The target was the tRNA threonylcarbamoyladenosine biosynthesis protein TsaE from Actinomycetota: MNMLHTTLTAMSLDDTARIARVIAAELRPRDVLLLTGDLGAGKTTFTKALCTALGVTDAVTSPTFTLVHEYVGGRLTVVHSDLYRLERTGELDDLGLDDARRRGAVLVVEWGDLVLDAFDDALVIAFAHAGGDTRSITVSWRGSGWEARFVRLSDRLQAGDGS

The starting binder was an antibody Fv with heavy and light variable domains: VH: QVQLVQSGAEVKKPGASVKVSCKASGYTFTYYYINWMRQAPGQGLEWMGWIFPLNGLTKYADKFQGRVTFTLDTSISTAYMELSRLRSDDTAVYYCARSNPDRPLFRYWGQGTLVTVSS VL: DVVMTQSPLSLPVTLGQPASISCRSSQSVLGKDDMIMLHWYLQKPGQSPQLLIYKASNRASGVPDRFSGSGSGTDFTLKISRVEAEDVGVYYCMQGLQTPYTFGQGTKLEIK

Predicted complex (target, then binder):
């Protein structure tokens, strides 16, 4: 398990959007982003800003899985799912996330109590309230796919912190 | 096979401190909160706070603010709760429990640690 | 703080008969994502609490179907359709919406 991380302070929606743009620039096909943290602390706002940074033009809800939203037209396809709403672990396989990854999509996953270990190679982003409208955003990773990229990402995130 | 194993029972005098450990296994330690609850003999459950191993952030219930400290040793997947300036009414069984950060649900509990504070 | 009030506090029940436990919160426990942050735990004698029902009505893994939860707003009910000897213990409701997370006083179920 890798323990390296970068913690940032986001004072506004604009700060959250800047963090999303920096992360978007480092994304590759099939990457997984795992989002966690306090309810209402900015996960959905981050996901929207990420899609904007990738140039997404359209959203398509899965006809089979109402928990899965597909965002298309940008540099990368983003497939977003909130797995906290799952009632059982078996439902995870039914969401078609593996098929979306094979097609080159980036997964953005808000995970629940039962499912984190299903993703062993991912960027991990934790959101917390830090007083008022301020957020603490912690970025780390798991798995070998981010080991080299994380140092560059961390430097870029910190270089823009506070803007 | 998520498991939380706590340290053994302790007997302390008033004014002392106690440190209870909670060793986690069967899951990725850094991505879930460790919550602490206590239960005085014959009484109900009381939430004391949480620690997030990923970044070390804590939240303490106001009643315990200033007397309780949560710490970690992530190299051995262990959380600690230290309660200082013990009083006789701190006699209780202390529990750790895992939760997801944003929607607390205590599915997995430690076995409990009895702390007895007596003169 | 959100106050959780259970009734009854003591519940003697004849084996095979139904049981019902009420939990009332001092304010709504509905999250902004429309999830009801109300959970039920059973603490059997000498054991740690164990999760029974989460989000008002969902049975945790391994919980027999004779247990059911219902309710909305501030009023919640746990029902046992046919009480068995292994159901003895103290039942707690808990709100998980906001800190401090708070439990009801507990309902001690006993076989009479």
């Amino acid at each position: 398990m890798n323990m390296l991380h970068t913690t940032l302070t986001a004072m506004s929606l604009d700060d959250t959007a800047r963090i999303a743009r920096v992360i978007a620039a480092e994304l590759r096909p099939r990457d997984v982003l795992l989002l966690t943290g306090d309810l209402g602390a900015g996960k959905t706002t981050f996901t929207k800003a990420l899609c904007t940074a990738l140039g997404v033009t359209d959203a398509v809800t899965s006809p089979t899985f109402t928990l899965v939203h597909e965002y298309v037209g940008g540099r990368l396809t983003v497939v977003h799912s909130d797995l906290y709403r799952l009632e059982r672990t078996g439902e995870l396989d039914d969401l078609g996330l593996d098929d979306a990854r094979r097609r080159g999509a980036v997964l953005v996953v808000e995970w629940g109590d039962l499912v984190l270990d299903a993703f062993d190679d991912a960027l991990v982003i934790a959101f917390a309230h830090a007083g008022g409208d301020t957020r603490s955003i912690t970025v780390s990773w798991r798995g070998s796919g981010w080991e080299a990229r994380f140092v560059r990402l961390s430097d870029r995130l910190q270089a823009g912190d506070g803007s | 096979q998520v498991q939380l194993v706590q340290s053994g029972a302790e007997v302390k005098k008033p004014g002392a401190s106690v440190k209870v450990s909670c060793k986690a296994s069967g899951y990725t330690f850094t991505y879930y909160y460790i919550n602490w609850m206590r239960q005085a003999p014959g009484q109900g459950l009381e939430w004391m706070g949480w620690i997030f191993p990923l970044n070390g952030l804590t939240k303490y219930a106001d009643k315990f603010q200033g007397r309780v400290t949560f710490t970690l040793d992530t190299s051995i997947s262990t959380a600690y709760m230290e309660l200082s300036r013990l009083r006789s009414d701190d006699t209780a069984v202390y529990y750790c429990a895992r939760s997801n950060p944003d929607r607390p649900l205590f599915r997995y509990w430690g076995q409990g640690t009895l702390v007895t504070v007596s003169s | 703080d959100v106050v959780m009030t259970q009734s009854p506090l003591s519940l003697p029940v004849t084996l095979g008969q139904p049981a019902s436990i009420s939990c009332r919160s001092s304010q709504s426990v509905l999250g902004k994502d429309d999830m009801i942050m109300l959970h039920w735990y059973l603490q059997k004698p000498g054991q740690s609490p164990q999760l029974l029902i989460y989000k008002a009505s969902n049975r945790a893994s391994g919980v027999p179907d004779r247990f059911s939860g219902s309710g909305s707003g501030t009023d919640f009910t746990l029902k046992i359709s046919r009480v068995e000897a292994e159901d003895v213990g103290v039942y707690y409701c808990m709100q998980g919406l906001q800190t401090p997370y708070t439990f009801g006083q507990g309902t001690k179920l006993e076989i009479k």

The site on the target included a loop running from Gly37 to Gly40, the helix residues Lys43, Tyr84, Arg85 and Leu116, a loop from Trp111 to Asp113, and strands bearing Val124, Thr138 and Arg142. All structures and binding changes were computed, and none was measured in the laboratory. Residues are numbered sequentially along each chain, not by an antibody scheme, and binder residues are labelled heavy or light.

The first mutant carried heavy Asp102Ser in CDR-H3. The starting design, which served as the initial running best, could not be placed reliably on the target, so the aspartate's partners were unknown. The mutant's predicted interface was worse than that of the running best. Its placement was also uncertain, leaving the decline unexplained.

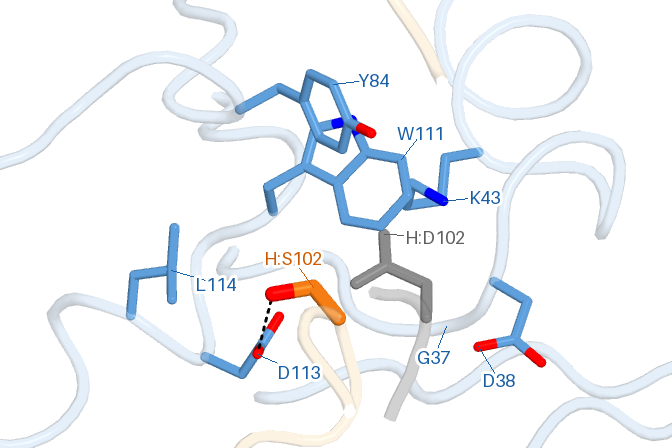
Heavy Asp102Ser, with the old side chain gray, the new one orange and target residues, including Gly37, Lys43 and Tyr84, blue. Here and below, any dashes link polar atoms that lie close in one sampled model; the text counts only contacts that most of the models share.

Heavy Asp102Val replaced the same aspartate with a branched, nonpolar side chain. Given this mutation, binding was expected to be diminished. No dependable pose emerged to suggest why.

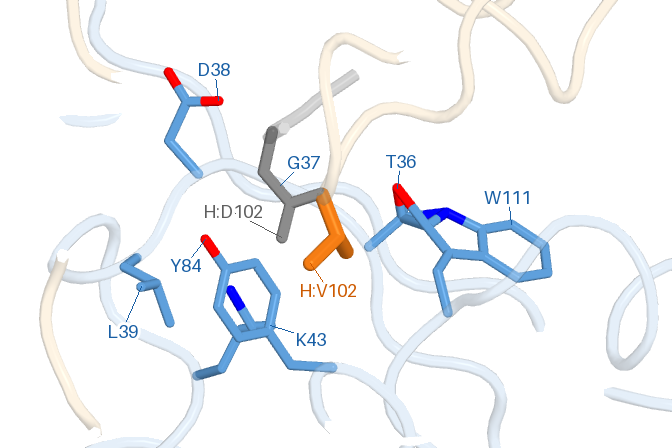
Heavy Asp102Val near target Thr36, Lys43 and Tyr84.

Heavy Tyr31Gln in CDR-H1 and heavy Arg98Ala in CDR-H3 together removed an aromatic ring and a positive charge, neither with assignable contacts. The binder bearing both was predicted to underperform the running best. Its binding mode remained unresolved, and the two effects could not be separated.

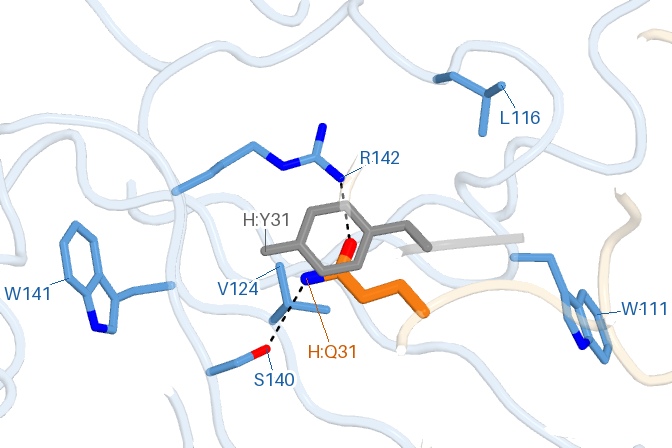
Heavy Tyr31Gln with target Trp111, Leu116, Val124 and Arg142.

Heavy Tyr27Asn exchanged another CDR-H1 tyrosine of unknown contacts for a small amide. Predicted binding strength was far higher than for the running best, and the mutation was carried forward. The complex now had a credible pose, in which heavy Asn27 only grazed target Asp117 and Arg142. So little contact did not explain the gain, although removing the ring may have relieved crowding or let CDR-H1 settle differently.

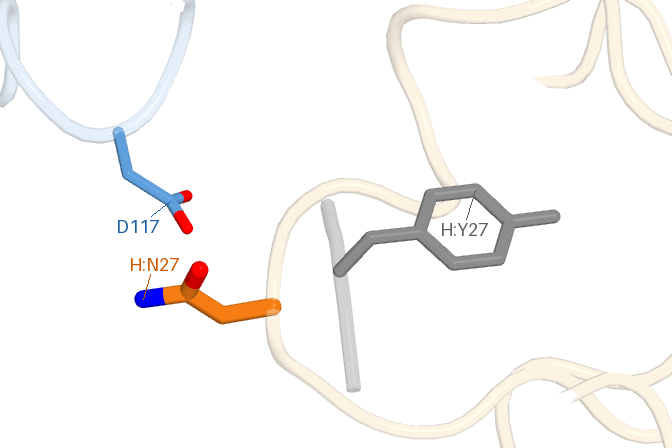
Heavy Tyr27Asn beside target Asp117.

Heavy Asn100Tyr enlarged a CDR-H3 residue that lay against target Gly112 and hydrogen-bonded to its backbone. The prediction was a large reduction in binding. The Fv no longer had a well-defined position, possibly because the ring could not fit where the short amide had approached the target's main chain.

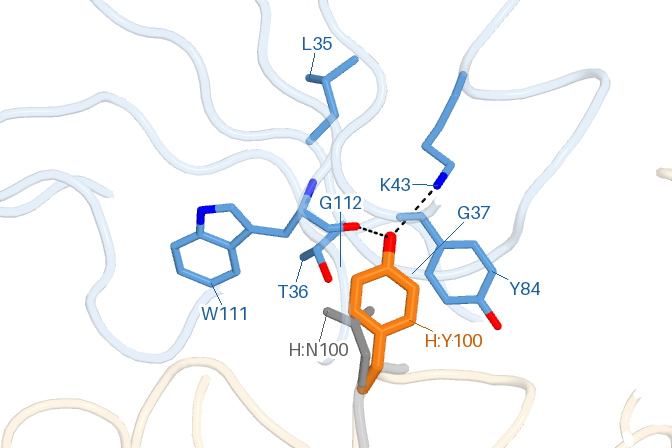
Heavy Asn100Tyr with target Thr36, Trp111 and Gly112.

Heavy Leu57Thr altered a CDR-H2 residue in marginal contact with target Ala128. The modelled interface was far worse than that of the running best. The threonine made no persistent contact with the target. The loss of such a slight contact hardly accounted for the drop, so the leucine may also have supported its own loop.

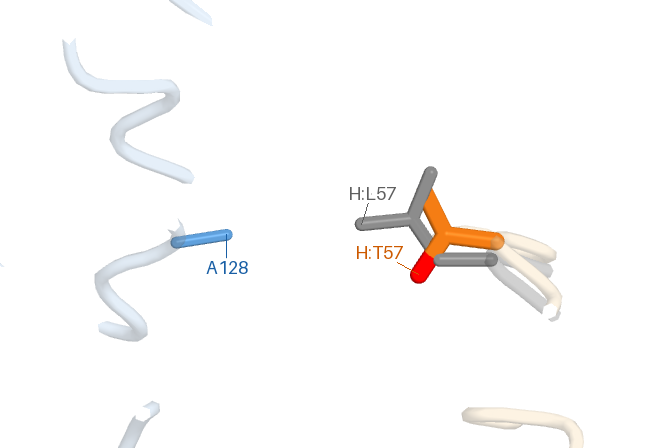
Heavy Leu57Thr near target Ala128.

Heavy Asn100Leu replaced the amide bonded to the backbone of target Gly112 with a nonpolar group of similar size. Binding was expected to be greatly diminished, and no reliable pose was found. Since leucine and tyrosine both fared badly, the position probably depended on the amide's hydrogen bonding as well as its size.

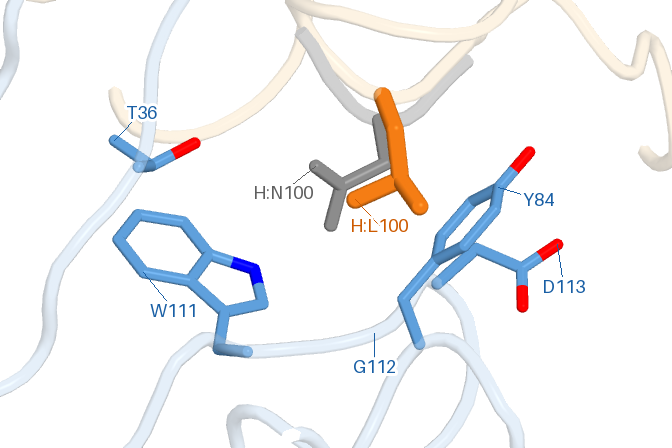
Heavy Asn100Leu with target Trp111, Gly112 and Asp113.

Heavy Thr28Tyr and heavy Tyr31Ile were combined in CDR-H1. Both original residues rested on target Leu116, and the tyrosine also met target Val124 and Arg142. The double mutant was predicted to underperform the running best by a wide margin and could not be positioned with confidence. Loss of the broad aromatic face at heavy position 31 would fit the earlier glutamine result, but neither mutant changed that position alone.

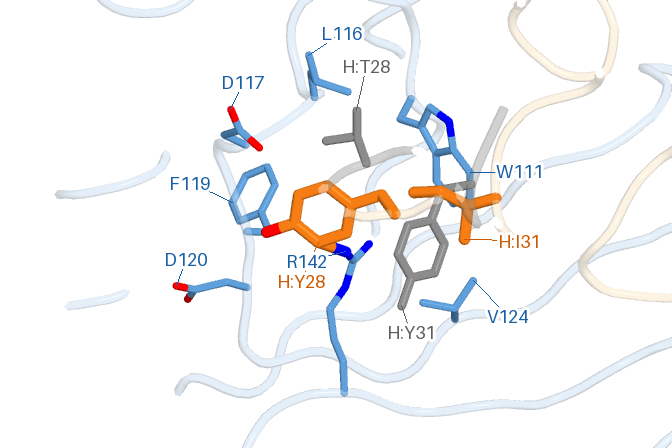
Heavy Thr28Tyr and heavy Tyr31Ile with target Leu116, Val124 and Arg142.

Heavy Asn55Pro in CDR-H2 was paired with light Asp33Thr in CDR-L1. The asparagine hydrogen-bonded to target Thr138, while the aspartate sat near the like charge of target Asp82. Computed binding strength was far lower than for the running best, and the pose became uncertain. Any relief of repulsion may have been outweighed by proline, which lacks the side-chain amide and constrains the backbone, though the mutations were not tested separately.

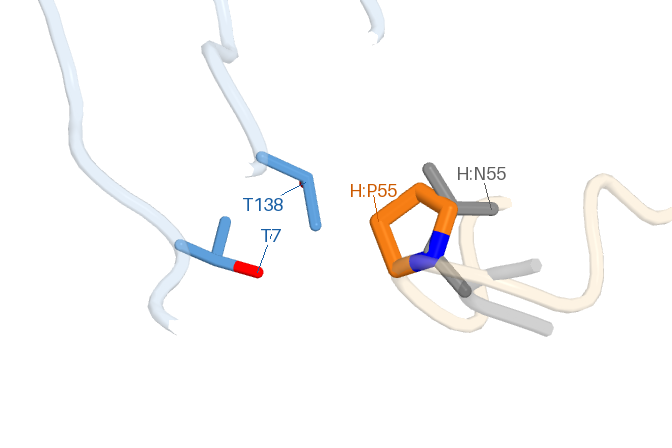
Heavy Asn55Pro near target Thr7 and Thr138.

Heavy Arg103Ile in CDR-H3 was paired with light Gly31Tyr in CDR-L1. The arginine formed a salt bridge with target Asp82 and met target Tyr84 through packing and a backbone hydrogen bond, whereas the glycine had no stable partner. The pair was predicted to enhance binding, and both mutations were retained.

Heavy Ile103 kept only the packing against target Tyr84. Light Tyr31 lay against target Leu39 and hydrogen-bonded to the backbone of target Gly40. Nearby, light Asp34 gained a salt bridge with target Arg85, and light Met37 reached target Leu39. Heavy Tyr31 traded target Leu116 for Trp111, and heavy Tyr32 lost its packing against target Trp111 and Asp113. Closer engagement of CDR-L1 plausibly outweighed the losses, but neither mutation could be credited alone.

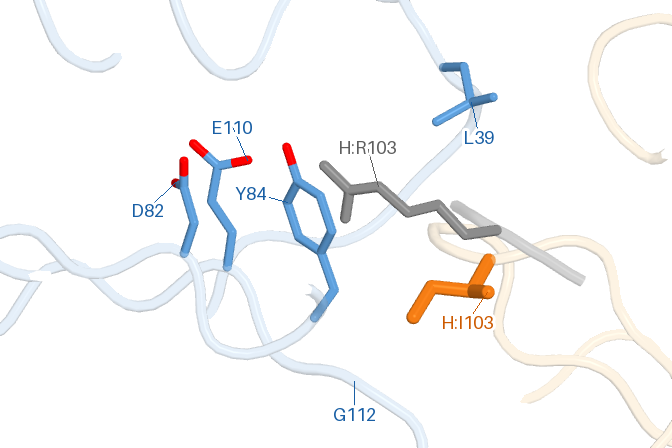
Heavy Arg103Ile with target Leu39, Asp82 and Tyr84.

Heavy Pro101Thr changed a CDR-H3 residue seated against target Gly37. The predicted interface was far poorer than that of the running best. No trustworthy pose remained, suggesting that proline's rigidity had helped shape the loop for this surface.

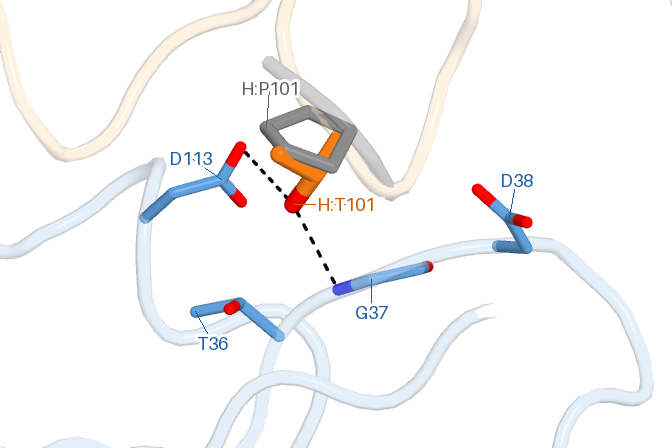
Heavy Pro101Thr with target Gly37, Asp38 and Asp113.

Heavy Pro101Gln and light Tyr31Ile replaced both that proline and the tyrosine touching target Leu39 and Gly40. Given these mutations, much weaker binding was expected. The complex was again poorly defined. This was consistent with a need for proline, although the missing tyrosine could also have contributed.

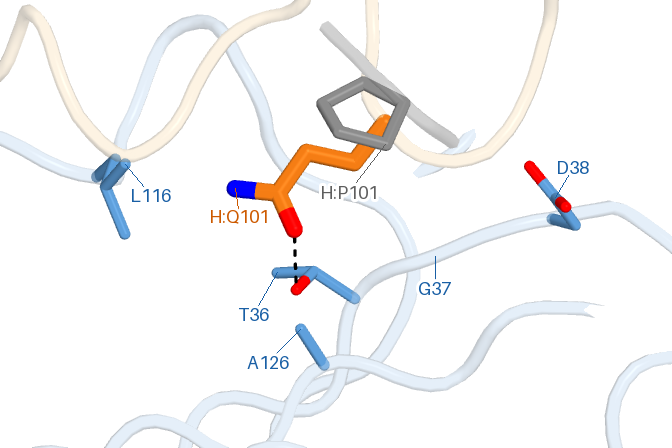
Heavy Pro101Gln with target Thr36, Gly37 and Asp38.

Heavy Asn55Leu was combined with heavy Arg107Val in CDR-H3. The asparagine had packed against and hydrogen-bonded to target Thr138, and the arginine had formed a salt bridge with target Asp113. This binder was predicted to fall far short of the running best, with no settled orientation. Neither nonpolar replacement could supply the original polar interaction, and either loss may have been responsible.

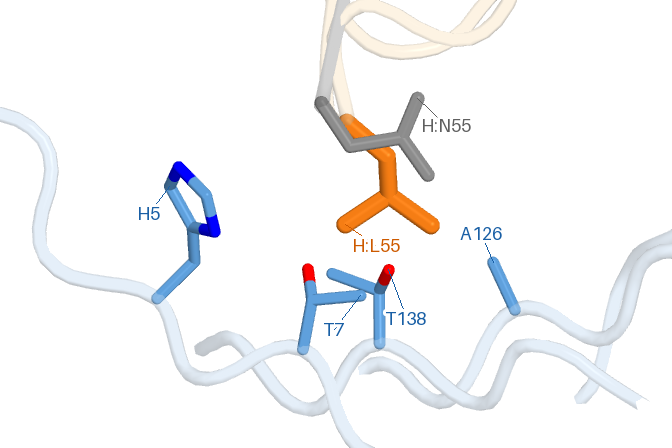
Heavy Asn55Leu, laid onto the earlier design's pose, with target Thr7, Ala126 and Thr138.

Heavy Asp102Ser was then applied to the current running best. Here the aspartate packed against target Thr36 and Tyr84, hydrogen-bonded to target Thr36 and the Gly37 backbone, and formed a salt bridge with target Lys43. Predicted binding strength was higher than for the running best, and the mutation was kept.

Serine retained only the bond to target Gly37. Heavy Tyr31 regained target Leu116, while light Lys55 lost a hydrogen bond to the backbone of target Tyr84. A small hydroxyl may have avoided the cost of burying a carboxylate. Serine and valine had both fared worse than aspartate in the starting design, so any such benefit apparently depended on the intervening mutations.

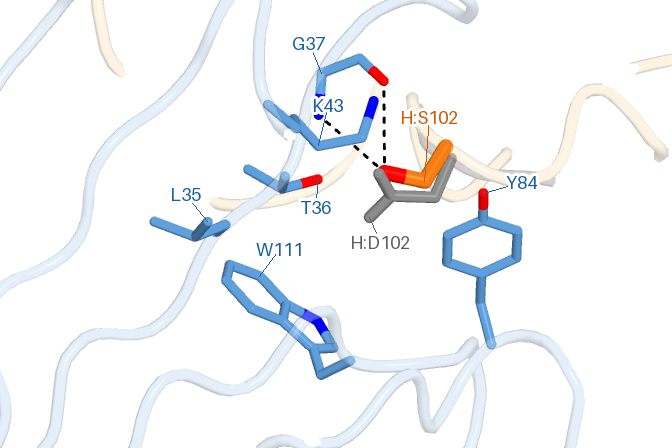
Heavy Asp102Ser with target Thr36, Gly37, Lys43 and Tyr84.

Light Tyr31Leu removed the phenol that rested on target Leu39 and bonded to the backbone of target Gly40. It was predicted to reduce binding. Leucine preserved the packing but not the hydrogen bond, and light Lys32 lost its bond to target Thr44. Heavy Tyr32 gained a hydrogen bond to target Trp111, and heavy Arg107 a salt bridge with target Glu87, without making up the difference. Tyrosine therefore seemed to offer more than nonpolar bulk.

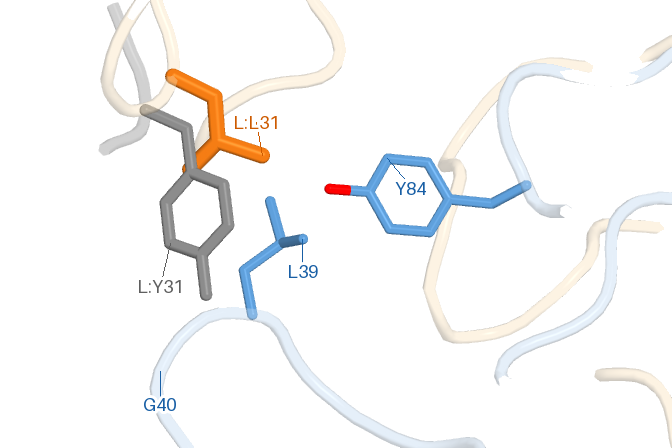
Light Tyr31Leu with target Leu39, Gly40 and Tyr84.

Light Leu97Phe enlarged a CDR-L3 residue that skimmed target Leu39. The modelled interface was about equal to that of the running best, and the mutation was not retained. The phenylalanine touched the same residue just as lightly, suggesting that its extra surface went unused.

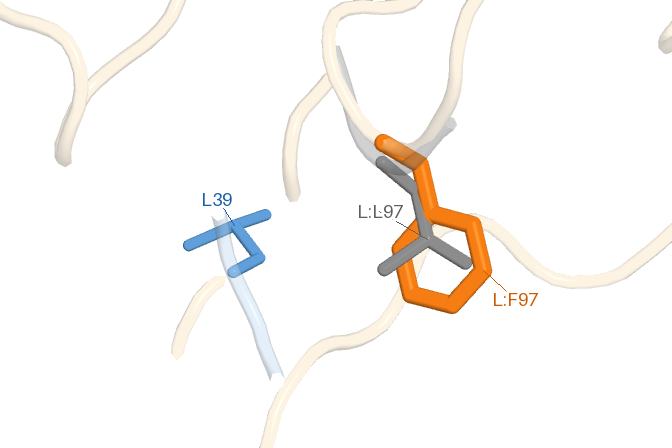
Light Leu97Phe near target Leu39.

Heavy Leu105Asn in CDR-H3 and light Gly96Leu in CDR-L3 changed residues in faint contact with target Asp113 and Leu39, respectively. Binding was expected to be diminished. Heavy Asn105 had no lasting target contact, and light Leu96 still only brushed target Leu39. Heavy Asn100 exchanged its bond to the backbone of target Trp111 for bonds to target Asp113, which heavy Pro101 now also touched. Heavy Ile103 and Pro104 lost their packing against target Tyr84 and Leu39, respectively. One or both mutations had probably shifted CDR-H3 away from its nonpolar partners.

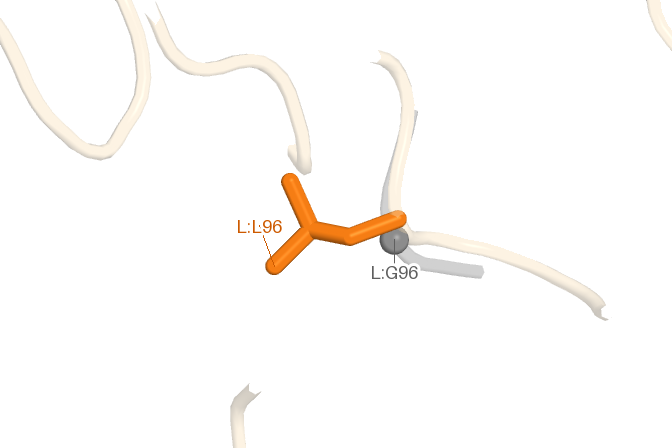
Light Gly96Leu, with no target residue close enough to be drawn.

The best design overall carried heavy Tyr27Asn, heavy Asp102Ser, heavy Arg103Ile and light Gly31Tyr. It had a confidently modelled interface and was predicted to bind far better than the starting design.

Its sequence was: VH: QVQLVQSGAEVKKPGASVKVSCKASGNTFTYYYINWMRQAPGQGLEWMGWIFPLNGLTKYADKFQGRVTFTLDTSISTAYMELSRLRSDDTAVYYCARSNPSIPLFRYWGQGTLVTVSS VL: DVVMTQSPLSLPVTLGQPASISCRSSQSVLYKDDMIMLHWYLQKPGQSPQLLIYKASNRASGVPDRFSGSGSGTDFTLKISRVEAEDVGVYYCMQGLQTPYTFGQGTKLEIK

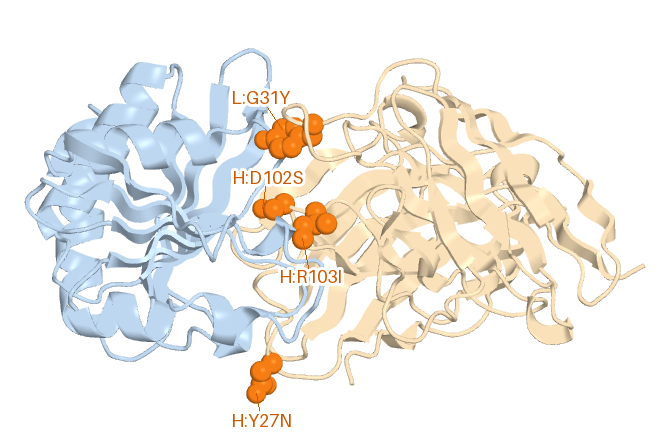
The final complex, with the target pale blue, the binder pale orange and the side chains that differ from the start as orange spheres.

Overall, the predictions favored a CDR-H3 with short polar side chains against the target's backbone: heavy Asn100 at target Trp111 and Gly112 and, once the other mutations were present, heavy Ser102 at target Gly37. Around these lay rigid heavy Pro101, nonpolar heavy Ile103 and Pro104 on target Tyr84 and Leu39, and positively charged heavy Arg107 opposite target Asp113.

Two aromatic residues extended the favored interface, with heavy Tyr31 covering the patch around target Trp111, Leu116 and Val124, and light Tyr31 both packing and hydrogen-bonding at target Leu39 and Gly40. The amide of heavy Asn55 met target Thr138, and acidic light Asp34 paired with target Arg85. Despite sparse contacts, the predictions also preferred asparagine to tyrosine at heavy position 27 and leucine to threonine at heavy position 57. They disfavored aromatic or nonpolar replacements for heavy Asn100, loss of heavy Pro101 or light Tyr31, and the double mutations that removed heavy Tyr31 or Asn55, and they showed no gain from added bulk in CDR-L3.